Designing a minibinder against a bacterial AbiEii/AbiGii toxin

How can a small helical protein cover exposed hydrophobic side chains while accommodating the charged groups between them? Burying nonpolar surface is generally favorable, but taking water away from a carboxylate is costly. This site, on a bacterial nucleotidyl transferase of the AbiEii/AbiGii toxin family, presents both kinds of surface across its helices and loops.

Target sequence: MKHKFSFDIRHIIVPSLIMQHKDIIILYKEIIKSLKGEWLLVGGALLHVLEISDRITLDIDLVPLEEITNKDQLQIMEIAEKNNFPPETINFAAEYFVKKQKNWRKELVILFENKNLKLYRPSKKLFRQLKEQRGTETDLIDIEMFEEKLRTDRV

Starting binder, 91 residues: MKLLFKSDEDAFAYILEQFQEAFEEVSEEEGKNPLNIESLQKVLKKVADRMKGKMSEEKLEKYLRFIATEAFRFFFGMSAEEIEEFAKKLQ

All structures and outcomes here reflect a prediction model's reading of the interface, not laboratory measurement. Each round mutates the parent, meaning the best design so far, and is compared with it. Mutations always refer to the binder.

1. The mutation p.Ala13Gly removes a methyl group in helix 1, where alanine only grazes target Asn70. Predicted binding is essentially unchanged, and the parent stays. Glycine keeps the same marginal contact, so the methyl group probably contributes little.

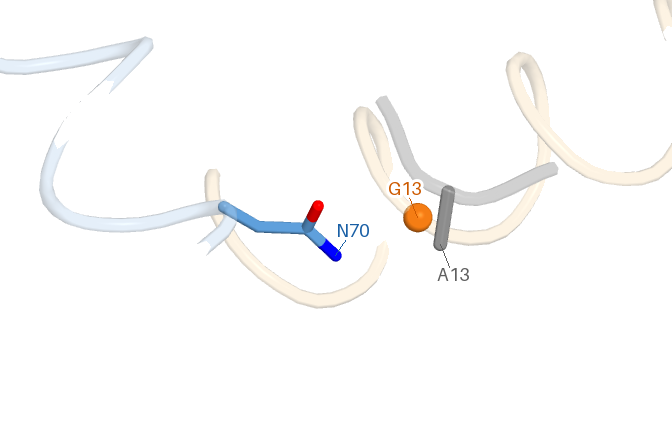
The p.Ala13Gly site beside target Asn70, with the old side chain in gray, the new in orange and target residues in blue. The close-ups each come from a single predicted structure, whose polar contacts are dashed; the discussion ignores those that don't recur across predictions.

2. In p.Glu9Trp + p.Phe66His + p.Glu84Val, the helix 3 phenylalanine starts out against target Gln73, Met77 and Phe92. Glu9 in helix 1 brushes target Asn70, Lys71 and Leu74, and Glu84 in helix 4 skims target Pro15 and Leu58. The combination is predicted to impair binding and is dropped. The model cannot place this variant reliably. A polar histidine in a largely hydrophobic patch is one possible cause, but the three effects cannot be separated.

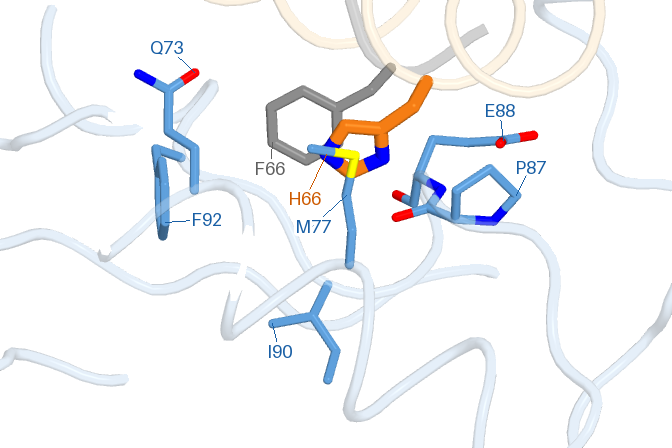
The p.Phe66His mutation, overlaid on the parent's pose, near target Gln73, Met77 and Phe92.

3. Binder Ile37 in helix 2 rests on target Ile9, and p.Ile37Val shortens it by one carbon. The variant is expected to bind about as well as the parent, which is retained. Valine hardly reaches Ile9, suggesting that this particular contact is worth little.

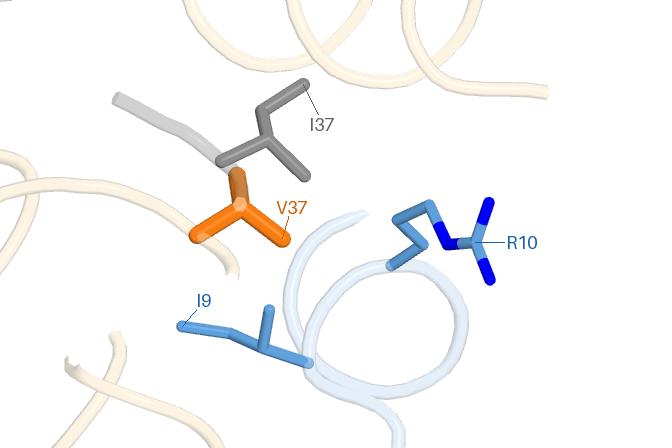
The p.Ile37Val site with target Ile9 and Arg10.

4. Also in helix 2, p.Leu44Arg replaces another side chain lying against target Ile9. The result is a predicted gain, and this variant becomes the parent. Arg44 lies against target Phe7, where its long stem and flat cationic tip may suit the aromatic ring. Elsewhere, binder Glu9 picks up target Leu74, binder Phe66 adds target Ile76, binder Phe72 moves from target Ile13 to Ile12, and binder Arg65 leaves target Ile12. The benefit could come from this wider adjustment as much as from arginine itself.

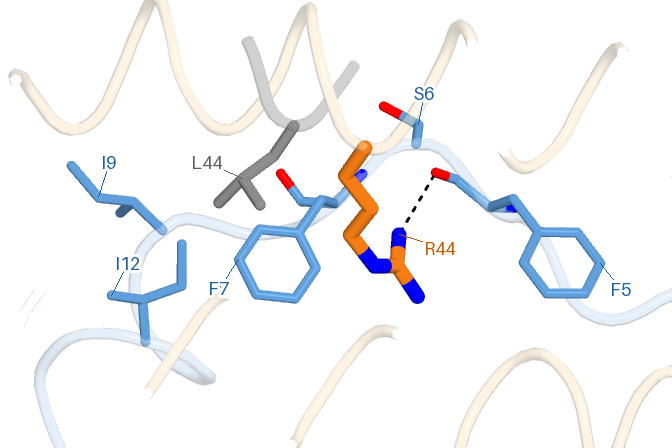
The p.Leu44Arg site among target Phe5, Phe7, Ile9 and Ile12.

5. The mutation p.Thr69Arg introduces a positive charge in helix 3, where threonine touches target Glu88. By the model, the variant is less likely to bind, and it is set aside. No dependable pose emerges. Despite the nearby acid, the position may suit a small polar side chain better than a long charged one.

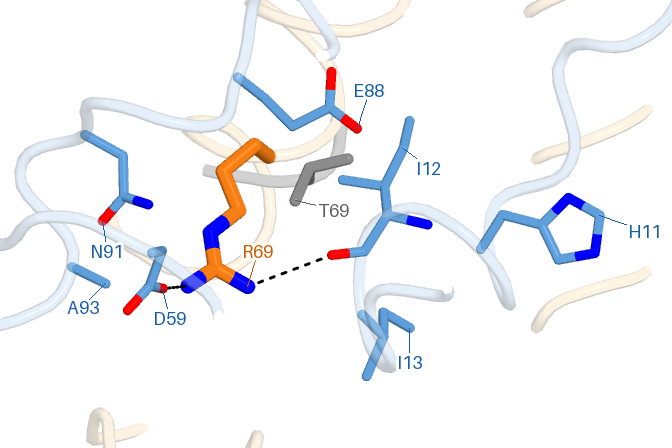
The p.Thr69Arg site with target Ile12, Asp59, Glu88 and Asn91.

6. Here p.Phe66His appears alone. In the parent, the phenyl ring contacts target Gln73, Ile76, Met77, Glu88 and Phe92. A large predicted loss follows, so Phe66 stays. The new contacts are too uncertain to describe, but histidine is smaller and more polar, and probably a poor substitute against these mainly nonpolar surfaces.

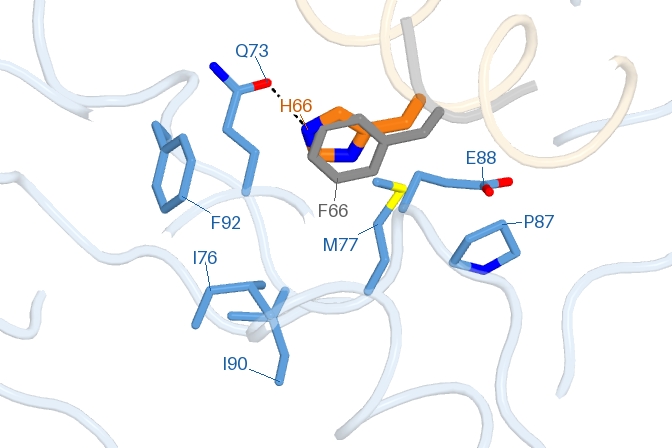
The p.Phe66His site among target Gln73, Ile76, Met77 and Phe92.

7. Binder Gln41 in helix 2 forms a hydrogen bond to the backbone of target Phe7 and leans on target Ile9; p.Gln41Phe exchanges its amide for a ring. The variant is expected to be a weaker binder and is not kept. Phe41 finds no consistent partner, the binder shifts, and its Ile37 loses target Ile9 and Ile13. The hydrogen bond, which a phenyl ring cannot make, may help position this helix in the parent.

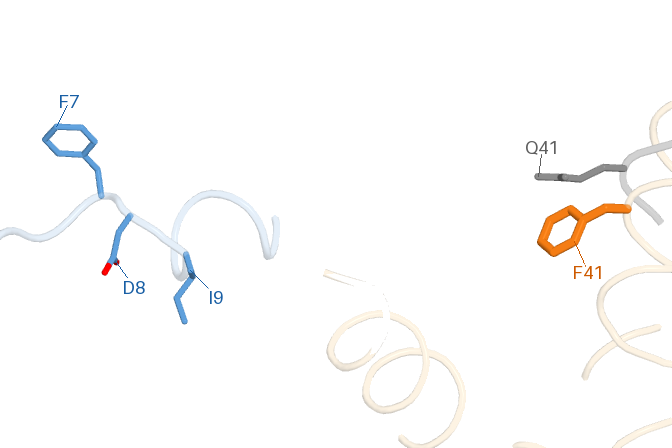
The p.Gln41Phe site beside target Phe7, Asp8 and Ile9.

8. This round combines p.Tyr63Phe + p.Arg65His + p.Glu84Trp. In helix 3, Tyr63 covers target Leu74 and Met77, while Arg65 forms a salt bridge with target Glu88, hydrogen bonds to Ser16 and touches Pro87. Binder Glu84 has no stable contact. The set is predicted to impair binding severely and is discarded. No trustworthy pose is available, though the shorter, mostly neutral histidine would be unlikely to preserve the salt bridge. The lost hydroxyl and the bulky tryptophan may also contribute.

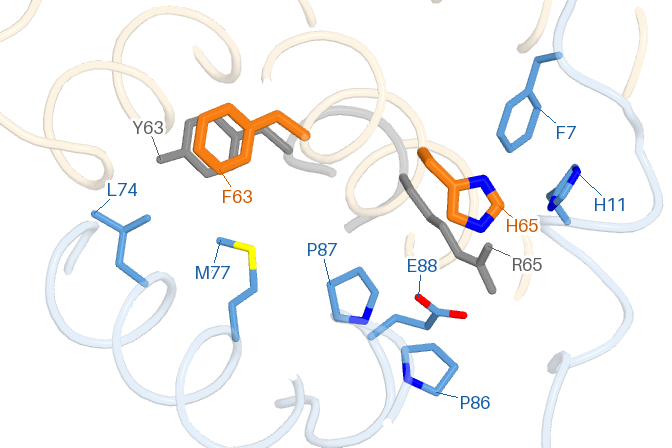
The p.Arg65His and p.Tyr63Phe mutations, overlaid on the parent's pose, near target Leu74, Met77, Pro87 and Glu88.

9. With p.Gln41Trp + p.Tyr63Leu + p.Arg65Ile, hydrophobic side chains replace the amide bonded to target Phe7, the ring on target Leu74 and Met77, and the cation paired with target Glu88. The model rates this variant far less likely to bind, and the parent stands. Its placement is unresolved. Giving up a hydrogen bond, aromatic packing and a salt bridge together could explain the result, but no single mutation can be blamed.

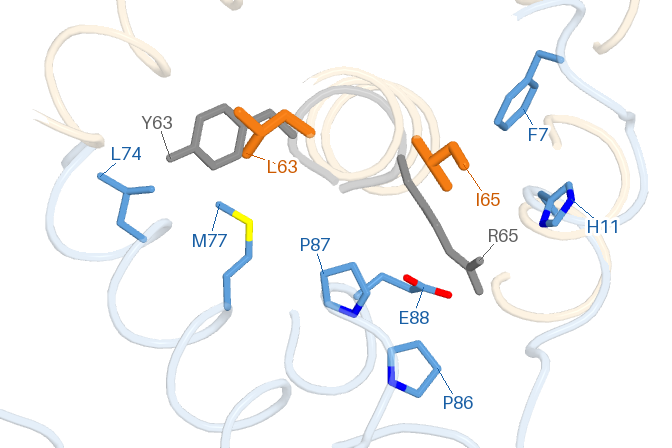
The p.Arg65Ile and p.Tyr63Leu mutations, overlaid on the parent's pose, near target Leu74, Met77, Pro87 and Glu88.

10. Returning to the threonine against target Glu88, p.Thr69Val swaps a hydroxyl for a methyl group with little change in shape. The predicted loss is large, and threonine is retained. The model offers no reliable geometry, but the similar sizes suggest that polarity matters here, even though the parent shows no hydrogen bond from Thr69 to the target.

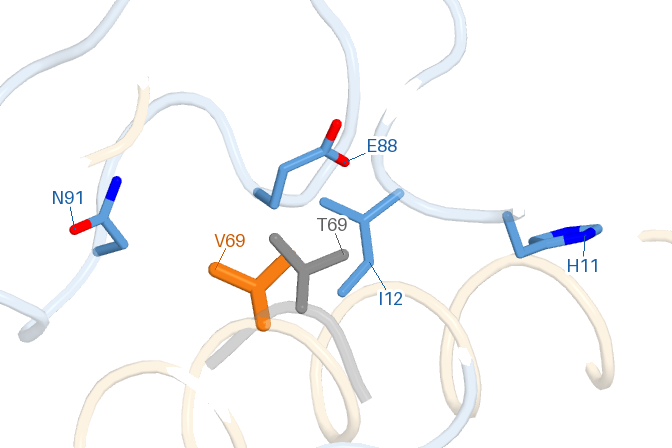
The p.Thr69Val site with target His11, Ile12, Glu88 and Asn91.

11. At the same position, p.Thr69Lys offers target Glu88 a flexible amine in place of threonine. A much weaker binder is expected, so the parent is unchanged. Again the complex is uncertain. Taken together, arginine, valine and lysine suggest that this position needs both compactness and polarity.

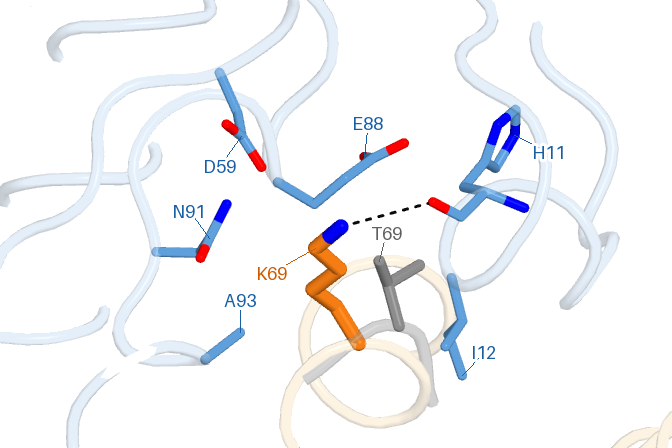
The p.Thr69Lys site with target Asp59, Glu88, Asn91 and Ala93.

12. The mutations p.Phe12Tyr + p.Glu70Ile + p.Phe86Tyr fall in helices 1, 3 and 4. Phe12 sits against target Asn70, Gln73, Leu74 and Met77. Binder Glu70 touches target Asn91 and Phe92 and hydrogen bonds to the backbone of Phe92 and Ala93, while binder Phe86 has no regular partner. The trio is predicted to improve binding and is carried forward. Tyr12 keeps the ring's contacts and adds a hydrogen bond to target Gln73, Ile70 covers target Asn91, Phe92 and Ala93, and Tyr86 reaches target Ile13. The glutamate's backbone bonds disappear, and binder Arg73 loses target Asn91 and a bond to the Glu88 backbone. New contacts and less buried charge may outweigh these losses, although each mutation's share is unknown.

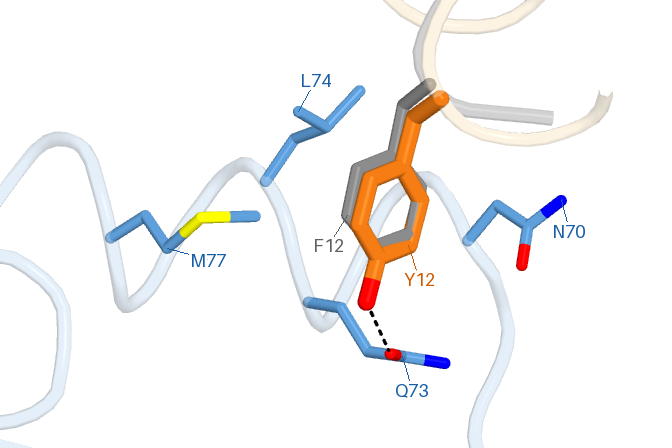
The p.Phe12Tyr site among target Asn70, Gln73, Leu74 and Met77.

13. The mutation p.Tyr12Ala trims to a methyl group the side chain that spans target Asn70, Gln73, Leu74 and Met77. By the model, binding becomes far less likely, and Tyr12 stays. The variant cannot be positioned with confidence. Since earlier parents manage with phenylalanine, the missing ring probably matters more than the missing hydroxyl.

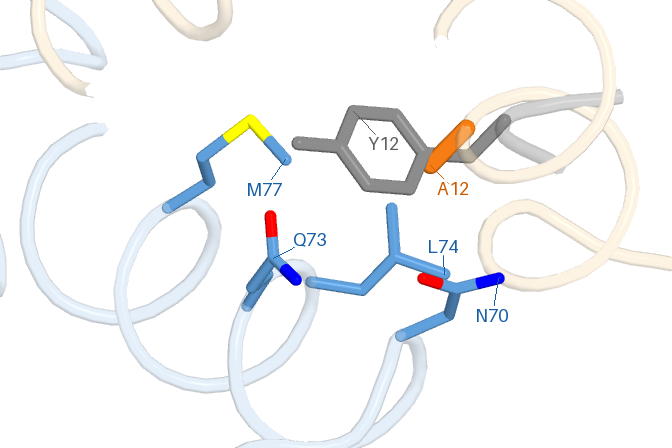
The p.Tyr12Ala mutation, overlaid on the parent's pose, near target Asn70, Gln73, Leu74 and Met77.

14. In p.Arg44Leu + p.Phe74Val, the arginine now touching target Phe7 and Ile9 reverts to leucine, and a helix 3 ring against target Tyr96 becomes a small branched group. The pair brings a large predicted gain and gives the new parent. Leu44 keeps both contacts, and Val74 meets target Ala93 as well as Tyr96. Binder Glu61 gains target His11 and Ile12, and binder Leu64 also reaches Ile12. Meanwhile, binder Ile37 and Ile83 leave target Ile13, and binder Phe72 leaves target Ile12. Valine may let helix 3 settle differently, in an arrangement that no longer benefits from Arg44, but neither mutation is tested alone in this parent.

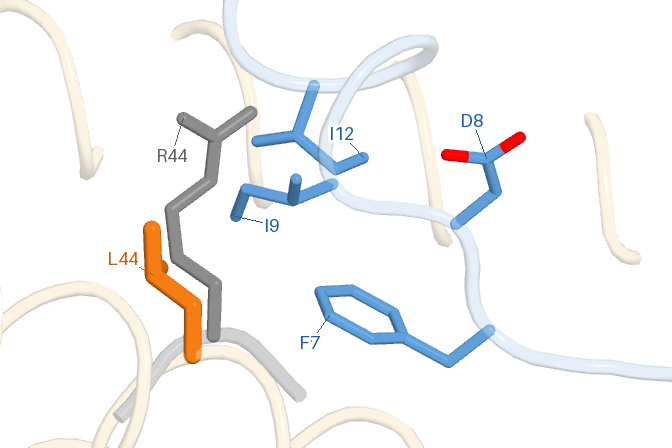
The p.Arg44Leu site with target Phe7, Asp8, Ile9 and Ile12.

15. The set p.Leu64Ile + p.Arg73Glu + p.Leu90Ile alters leucines in helices 3 and 4 that contact target Ile12 and Ile13, respectively. It also reverses the charge of helix 3's Arg73, which forms salt bridges with target Asp59 and Asp61 and touches Ala93. The variant is expected to be a much weaker binder and is rejected. Glu73 still touches Ala93 but puts negative charge beside both aspartates. Ile64 moves to target Phe7 and Ile90 to target Arg10. Binder Lys45 and Glu61 lose contacts, while binder Glu82 pairs with target Arg134 and binder Ile83 regains target Ile13. Charge repulsion is the likeliest explanation, though the isoleucines may contribute.

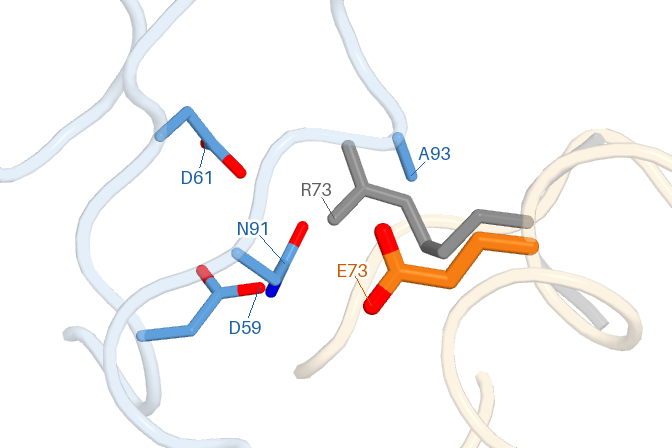
The p.Arg73Glu site with target Asp59, Asp61, Asn91 and Ala93.

The best design comes from round 14 and differs from the start by p.Phe12Tyr + p.Glu70Ile + p.Phe74Val + p.Phe86Tyr. Its interface is modelled with confidence, and it is predicted to be far more likely to bind than the starting design.

Final sequence: MKLLFKSDEDAYAYILEQFQEAFEEVSEEEGKNPLNIESLQKVLKKVADRMKGKMSEEKLEKYLRFIATIAFRVFFGMSAEEIEEYAKKLQ

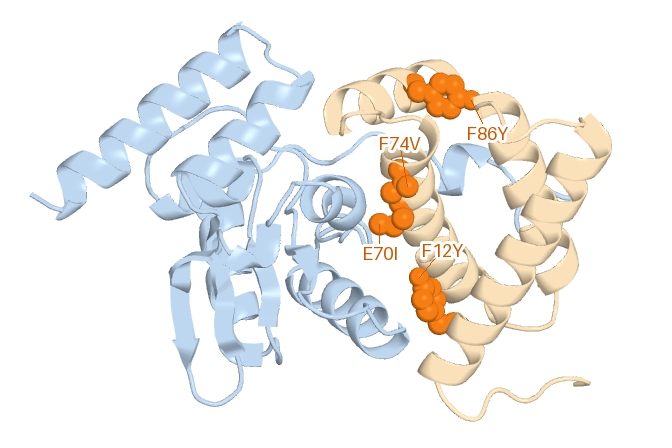
The whole final complex, with the target in pale blue, the binder in pale orange and side chains that differ from the start as orange spheres.

For this target, the predictions favor large aromatic rings at binder positions 12 and 66, against the helix bearing target Gln73 and Met77, and a small polar threonine at 69. Single mutations support each of these choices. Evidence from combined mutations is less direct, but favors Arg65 opposite target Glu88, Arg73 opposite target Asp59 and Asp61, branched hydrophobic residues at 70 and 74 around target Ala93, and tyrosine at 86 against target Ile13. Near target Phe7 and Ile9, glutamine is preferred to phenylalanine at binder position 41, while the choice at 44 may depend on the rest of the design. The predictions argue against removing the ring at 12, putting histidine at 66, making 69 long or nonpolar, and facing the target's aspartate pair with another acid.